Side-chain preferences of a minibinder against phosphopantetheine adenylyltransferase

The target is phosphopantetheine adenylyltransferase from Bacteroidota, an enzyme of coenzyme A biosynthesis. The site comprises a helical surface and a neighbouring pocket lined by strands, loops and helices, with several basic side chains in and around it.

The target sequence, which may represent one domain, is: MERIAIFPGSFDPFTIGHESVVRRALPMFDKVIIMIGFNTNKRSFFPLEKRKGWIAKVFKGESKVEVRTHEGLTVDFARSVNANYILRGLRTSADFEYERAIAQMNKKLFPEIETVFLLTMPEHTPVNSSIVRDIILHGGDASMFIPSGLDMAEFTLDHE

The starting minibinder, of 63 residues, is: RRKKIRFEIKVFPKGSGNDSADGDRYIVYAIDENGNPEPLGLFEDEDEAKAAKKEYEEEYARQ

In silico complex, binder last:
């Protein structure tokens, strides 16, 4: 059976922390699908198509990575693409309690699903999308938090 | 005679989880007689969590 993992998130934007988790997971799976979750009732910081394009650029040439968008339950997407794994990163012990509850609820909805956690690298503990957004909003340089395949010029706010 | 189950809301502060939640999150738990928690739902709005908790309690009471 093909081992397909879903890596779900808003990725607003995708960071070096996210990149590390995906790249470290590649030896464990046949495919990793980065699933950009969205809700039409909520505004994101960056447009969905920009976020998708940035992730695709980061993984250009990596045949095991696919980027998709989905509105709704992660388990519904997983079922639709025959994925039995959800991949998540863990930064802190506090995040584990939260993520464990979500994993337990997903397991009830889709009993065949397994959630796999990878610990974030220690140097990436302060890296998160909210810090990147805050830096960009104030005209700062977030390049140290962004995957090397992208540059800050790509993170232009179209509308404020 | 029915089982004694209680329902609780736990608050997870802004920044929780892999996505660094942009606000507080609320999880409704069912707690059995031995204190074992089972998560039932995740909410971004406290009033929605309270309404869900009330509905779980009412459904349980009808058993």
């Amino acid at each position: 059976m093909e081992r397909i993992a879903i890596f779900p998130g808003s990725f607003d934007p995708f960071t070096i922390g996210h990149e590390s988790v995906v790249r470290r997971a590649l030896p464990m799976f046949d495919k990793v699908i980065i699933m950009i979750g969205f809700n039409t009732n909520k505004r994101s910081f960056f447009p969905l198509e920009k976020r998708k394009g940035w992730i695709a650029k980061v993984f250009k040439g990596e045949s095991k990575v696919e980027v998709r968008t989905h509105e709704g339950l992660t388990v519904d997407f997983a079922r639709s693409v025959n994925a039995n794994y959800i991949l998540r990163g863990l930064r802190t012990s506090a995040d584990f309690e939260y993520e464990r509850a979500i994993a337990q609820m997903n397991k009830k909805l889709f009993p065949e699903i397994e959630t796999v956690f990878l610990l974030t690298m220690p140097e990436h503990t302060p890296v998160n999308s909210s810090i990147v957004r805050d830096i960009i909003l104030h005209g700062g340089d977030a390049s140290m938090f962004i995957p090397s395949g992208l540059d800050m010029a790509e993170f232009t706010l179209d509308h404020e | 005679r029915r089982k004694k189950i209680r329902f609780e809301i736990k608050v997870f502060p802004k920044g929780s989880g892999n996505d660094s939640a942009d606000g507080d999150r609320y999880i409704v738990y069912a707690i059995d007689e031995n204190g074992n928690p089972e998560p039932l739902g995740l909410f971004e709005d406290e009033d929605e969590a309270k309404a869900a908790k009330k509905e779980y309690e009412e459904e349980y009471a009808r058993q």

All structures and changes in binding described here come from computation, not experiment. The binder lays its three strands against the target helix bearing Tyr98, Ile102 and Met105, while its loop around positions 15 to 22 reaches toward target Arg88, Gly89 and Arg91. Each mutant is made from, and compared with, the best design so far, called the parent. Replacements always refer to the binder.

The mutant F12Y+L42K alters two strand residues: Phe12, which rests against target Glu97 and Tyr98, and Leu42, which meets target Tyr98 and Ile102. Against the parent, its predicted binding is far worse. No reliable pose emerges. A charge on this hydrophobic patch is a plausible cause, although the added hydroxyl at position 12 may also contribute.

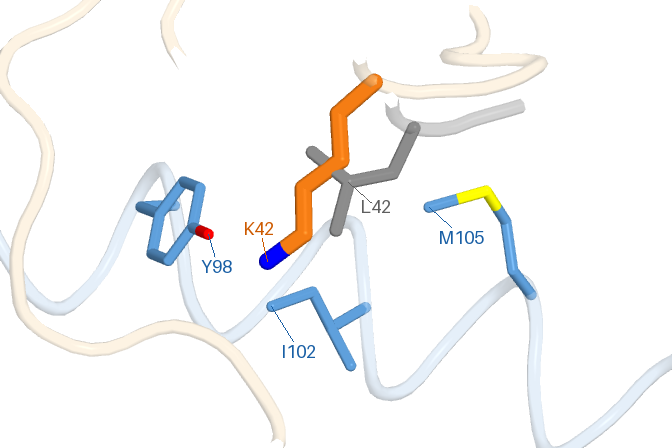
L42K is laid onto the parent's pose near target Tyr98, Ile102 and Met105, with the old side chain gray, the new one orange and target residues blue. The close-ups each come from a single predicted structure, whose polar contacts are dashed; the discussion ignores those that don't recur across predictions.

N18I+S20H changes the loop. Binder Asn18 lies against target Arg88 and Gly89, hydrogen bonding to the Gly89 backbone and, through its own backbone, to target Glu99; binder Ser20 bonds to target Arg91 and touches Asn128. If this pair is introduced, binding is expected to stay about the same, and the parent is kept. Ile18 retains the backbone bond and His20 the bond to Arg91, while binder Asp19 trades its bond to target Ser10 for a salt bridge with Arg88. Gains and losses may roughly cancel.

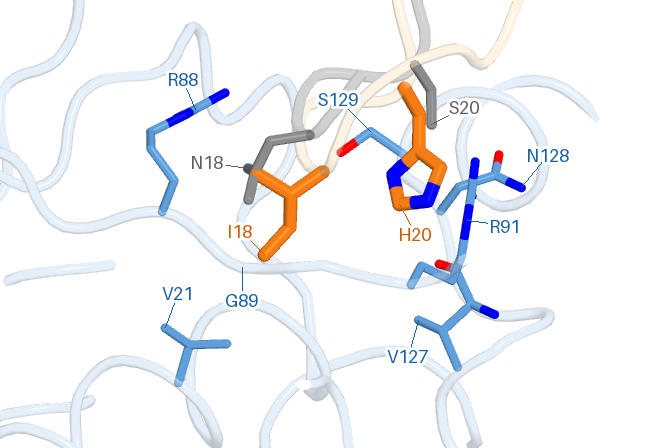
N18I and S20H are shown with target Arg88, Gly89, Arg91 and Asn128.

N18I+R25W combines the same isoleucine with a replacement of binder Arg25, which leans on target Tyr98 close to the like charge of Lys42. Carrying both, the design is predicted to be a weaker binder than the parent. Its placement is uncertain. Because Ile18 is tolerated alongside His20, suspicion falls on the tryptophan, whose bulk may cost more than removing the repulsion saves.

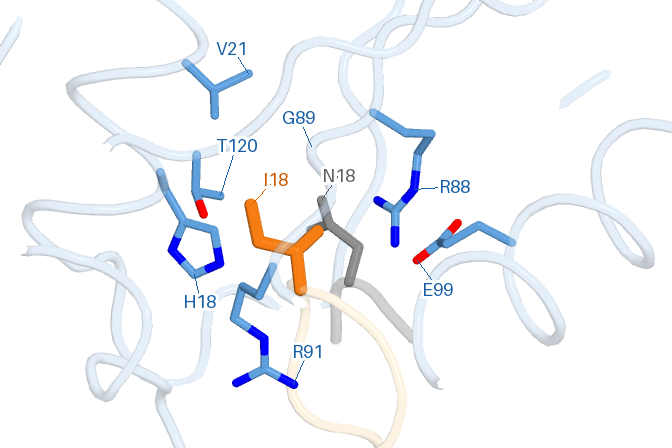
N18I is shown among target His18, Val21, Arg88 and Gly89.

N18Q+I27R lengthens the amide beside target Gly89 and replaces binder Ile27, another neighbour of target Tyr98. The computed result is far worse than for the parent. There is no dependable structure to inspect, but position 18 has accepted another side chain, so a charged arginine in place of a hydrophobic contact is the likelier difficulty.

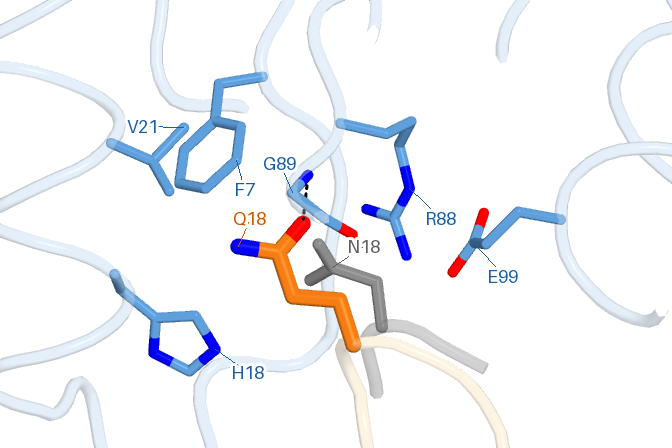
N18Q appears with target Phe7, His18, Arg88 and Gly89.

F12M+E44Q removes the binder's aromatic ring from target Glu97 and Tyr98 and neutralises binder Glu44, a salt-bridge partner of target Lys42. If both replacements are made, modelled binding weakens greatly. The binder cannot be placed with confidence, and the lost ring, the lost charge or both could be responsible.

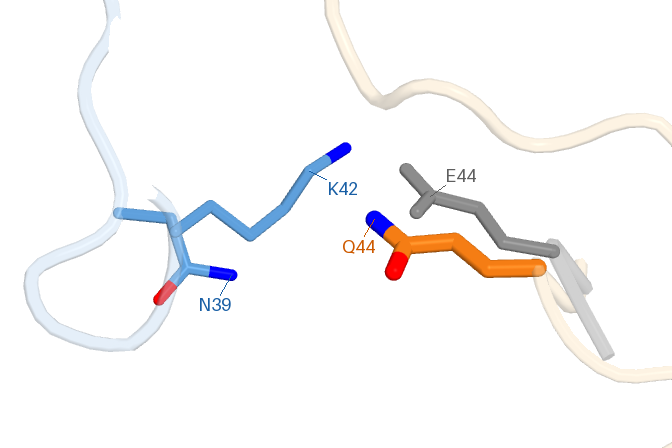
E44Q is laid onto the parent's pose beside target Asn39 and Lys42.

S16N+D22A affects binder Ser16, which touches target Tyr98, and binder Asp22, the other acid paired with target Lys42. With these replacements, the binder is expected to hold less well than the parent. The pose shifts: Asn16 finds no stable partner, Ala22 only grazes Lys42, and binder Lys14 approaches the like charge of target Arg133. Binder Gly15 and Gly17 also lose their backbone bonds to the target, suggesting that one or both replacements unseat the loop.

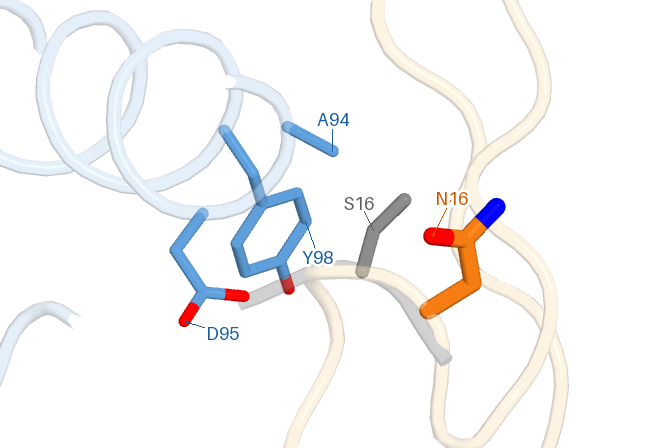
S16N is shown beside target Ala94, Asp95 and Tyr98.

D19A+E38Y replaces two binder acids. Asp19 contacts target Gly9 and bonds to the Ser10 backbone, while Glu38 lies along target Lys108 in a salt bridge. Relative to the parent, the prediction is much poorer. No trustworthy pose results; both carboxylates plausibly suit their basic surroundings, but their contributions cannot be separated here.

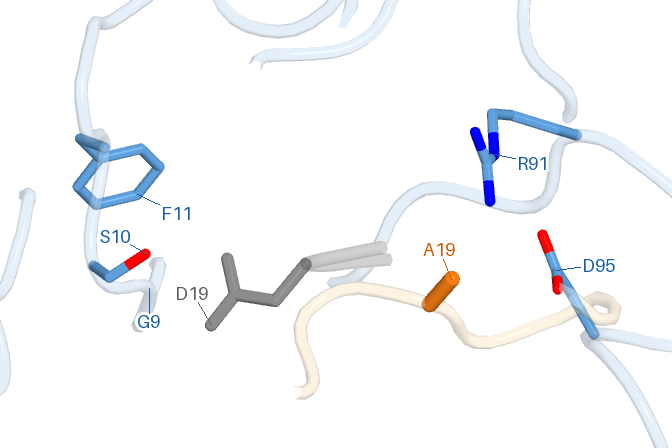
D19A is laid onto the parent's pose near target Gly9, Ser10 and Arg91.

G17P+E38S again changes the partner of target Lys108, together with binder Gly17, whose backbone bonds to target Arg91 and Asp95. If these are introduced, binding is predicted to weaken. Pro17 touches both residues without bonding to them, Ser38 makes no lasting contact, and binder Ser16 leaves target Tyr98. Proline has no amide hydrogen and restricts the backbone, which may matter, as may the missing salt bridge.

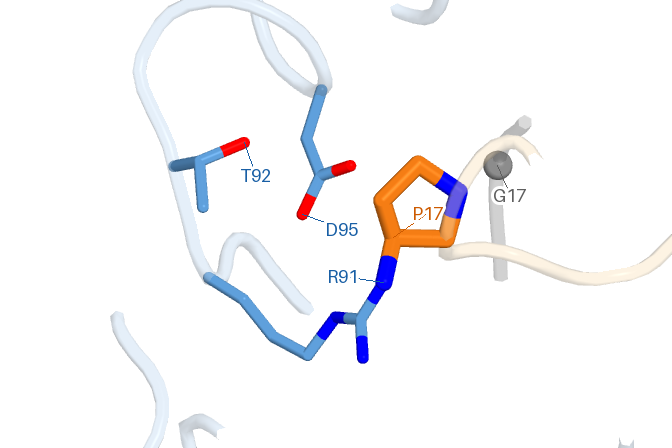
G17P is shown near target Arg91, Thr92 and Asp95, with the parent laid onto the new pose.

N18S+I27L shortens the binder side chain at target Gly89 and rebranches the one at target Tyr98. Carrying this pair, the binder is computed to be much like the parent, which is retained. Ser18 keeps the hydrogen bonds of asparagine and adds one to target Glu99, while Leu27 moves to target Ala101 and Met105. Leucine apparently exchanges one hydrophobic contact for another.

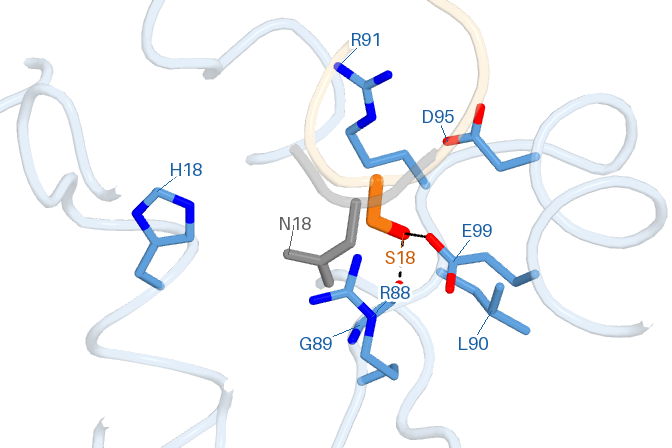
N18S appears with target Arg88, Gly89 and Glu99.

K10N+G17A replaces binder Lys10, which forms a salt bridge with target Glu97, and adds a methyl group to the glycine bonded to target Arg91 and Asp95. Set against the parent, modelled binding is worse. The pose is unresolved, so the broken charge pair and crowding of the loop both remain possible explanations.

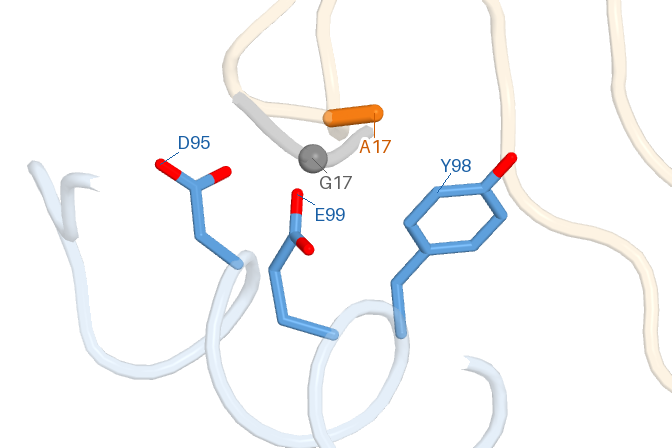
G17A is shown with target Asp95, Tyr98 and Glu99.

E38D shortens the binder acid that lies along target Lys108 by one methylene. If it is introduced, binding is expected to improve, and this mutant becomes the parent. Asp38 keeps the salt bridge without the accompanying packing. The contacts alone do not explain the gain, although a shorter side chain may lose less freedom on pairing.

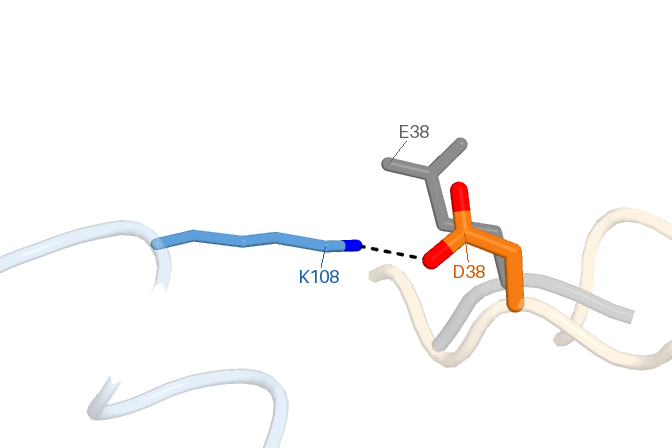
E38D is shown beside target Lys108.

G41V adds a branched side chain at a binder strand position that only brushes target Met105. Carrying it, the design is predicted to bind about as well as the parent, and it is not taken forward. Val41 still scarcely reaches Met105, so it probably buries little new surface. Elsewhere, binder Leu42 gains contact with target Tyr98 and binder Asn18 loses its bond to target Gly89.

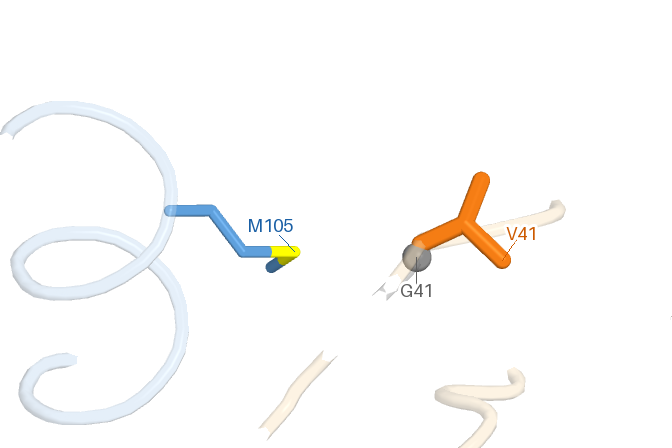
G41V is shown beside target Met105.

S16V+N18A replaces two polar residues of the binder loop, Ser16 against target Tyr98 and Asn18 against target Arg88 and Gly89. The computed comparison favours the mutant, which becomes the parent and retains Asp38. Val16 rests on Tyr98, as does binder Leu42, and Ala18 keeps only the backbone bond to target Glu99. Valine may suit the aromatic ring better, or alanine may avoid the cost of burying an amide; neither is tested alone.

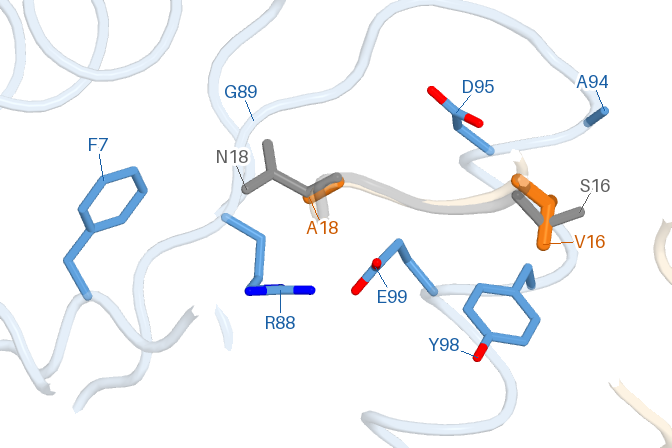
S16V and N18A appear with target Arg88, Gly89, Tyr98 and Glu99.

G17F+L42I enlarges the binder glycine bonded to target Arg91 and Asp95 and reshapes the leucine on target Tyr98 and Ile102. If both are introduced, predicted binding falls sharply. Phe17 keeps the Arg91 bond and meets Tyr98, but binder Val16 loses that ring, and Ile42 contacts target Ile102 and Met105 instead. The loop's backbone bonds also rearrange. Every replacement of Gly17 accompanies a loss, which suggests a need for glycine, though each comes with a second change.

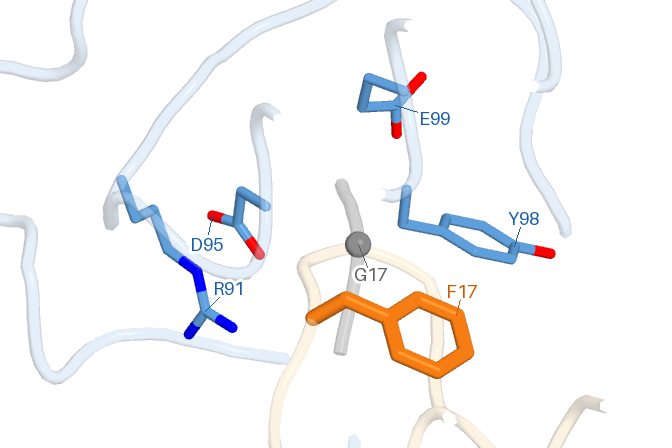
G17F is shown with target Arg91, Asp95, Tyr98 and Glu99.

D19N removes the charge from binder Asp19, which touches target Gly9 and Ser10 and bonds to the latter's backbone. With this replacement, the binder is expected to be weaker than the parent. Asn19 retains only the Gly9 contact, and binder Tyr29 loses contact with target Ala101. Since the size hardly changes, the carboxylate itself probably matters, as a hydrogen-bond acceptor near the target's arginines.

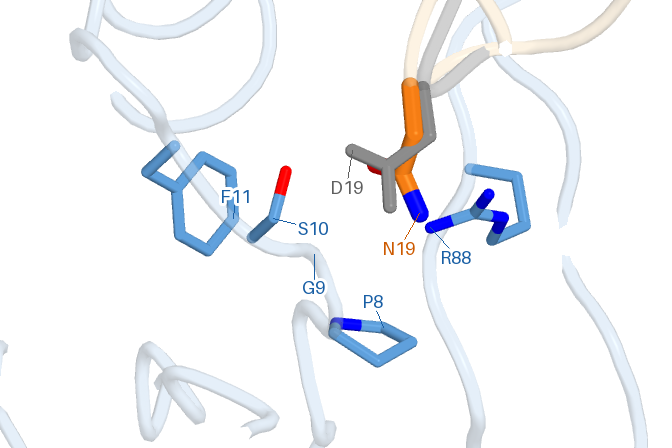
D19N appears with target Gly9, Ser10 and Arg88.

S20G removes the binder side chain that bonds to target Arg91 and touches Asn128. Mutant and parent are about equivalent in predicted binding, so the parent stands. Gly20 makes only glancing contact with target Asn128, Ser130 and Arg133, implying that the serine's interactions bring little net benefit.

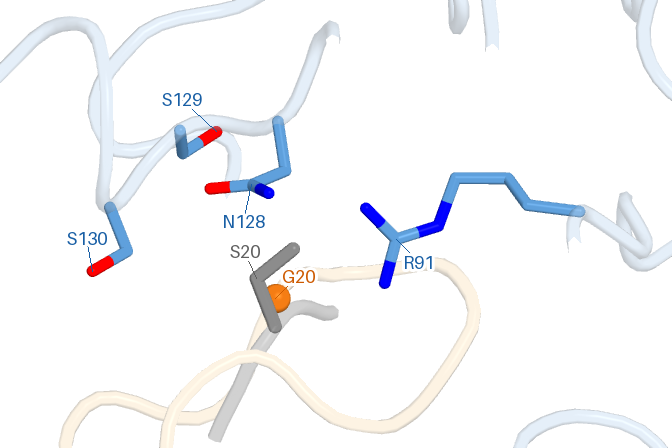
S20G is shown near target Arg91, Asn128, Ser129 and Ser130.

A18F+S20G joins that removal to a replacement of binder Ala18, whose only contact is its backbone bond to target Glu99. Carrying both, the design is predicted to be a stronger binder than the parent, and it is adopted. Phe18 preserves the bond and settles among target Phe7, His18, Val21, Arg88, Gly89 and Thr120. Binder Asp19 leaves target Gly9 and Ser10 for a hydrogen bond to His18 and a salt bridge with Arg88. Because S20G alone is neutral, the gain probably comes from the ring filling a partly hydrophobic pocket that smaller residues leave largely empty.

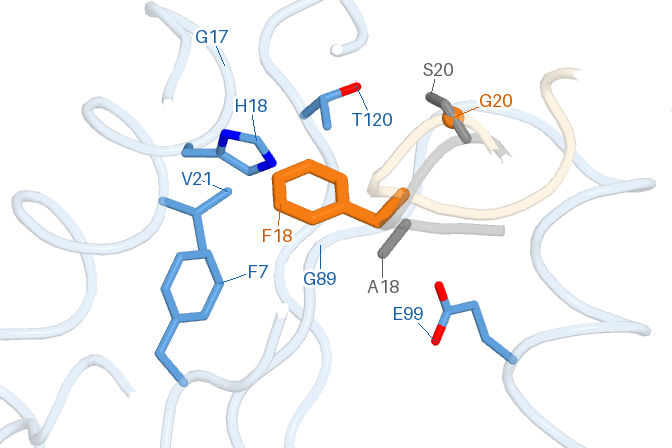
A18F and S20G are shown with target Phe7, His18, Val21, Gly89 and Thr120.

This mutant is the best design overall. It differs from the start by S16V+N18F+S20G+E38D, is predicted to bind far better, and has a confidently modelled interface.

Its sequence is: RRKKIRFEIKVFPKGVGFDGADGDRYIVYAIDENGNPDPLGLFEDEDEAKAAKKEYEEEYARQ

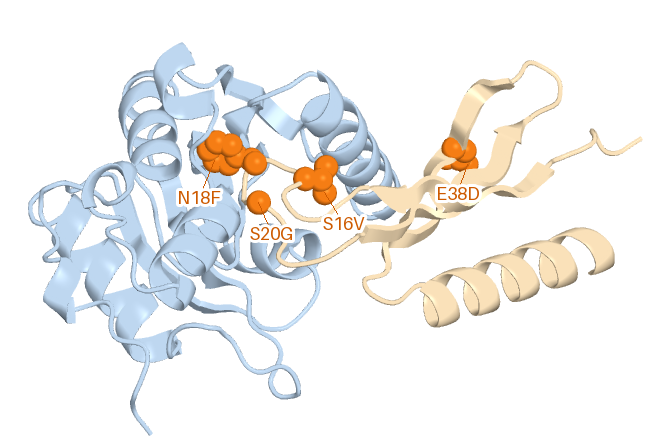
The whole final complex is shown with the target pale blue, the binder pale orange and the side chains that differ from the start as orange spheres.

The predictions favour a binder that both fills the pocket and covers the helix. In the binder loop, this means phenylalanine at position 18 and aspartate at 19, with Gly15 and Gly17 offering backbone bonds to target Arg91 and, for Gly17, Asp95. Around target Tyr98 and Ile102, the preferred surface is hydrophobic, formed by binder Phe12, Val16, Leu42 and isoleucine or leucine at 27, with Pro39 covering target Ala101 and Met105. At the edges, aspartate is preferred to glutamate at position 38 opposite target Lys108, and the best design keeps Lys10 opposite target Glu97 and its acids at 22 and 44 opposite target Lys42.

Binder positions 20 and 41 tolerate the replacements tried, whereas neutralising Asp19 is disfavoured even alone. On the less certain evidence of paired replacements, the predictions also argue against positive charge at 27 or 42, tryptophan at 25, replacing Phe12 or Gly17, and giving up the peripheral salt bridges.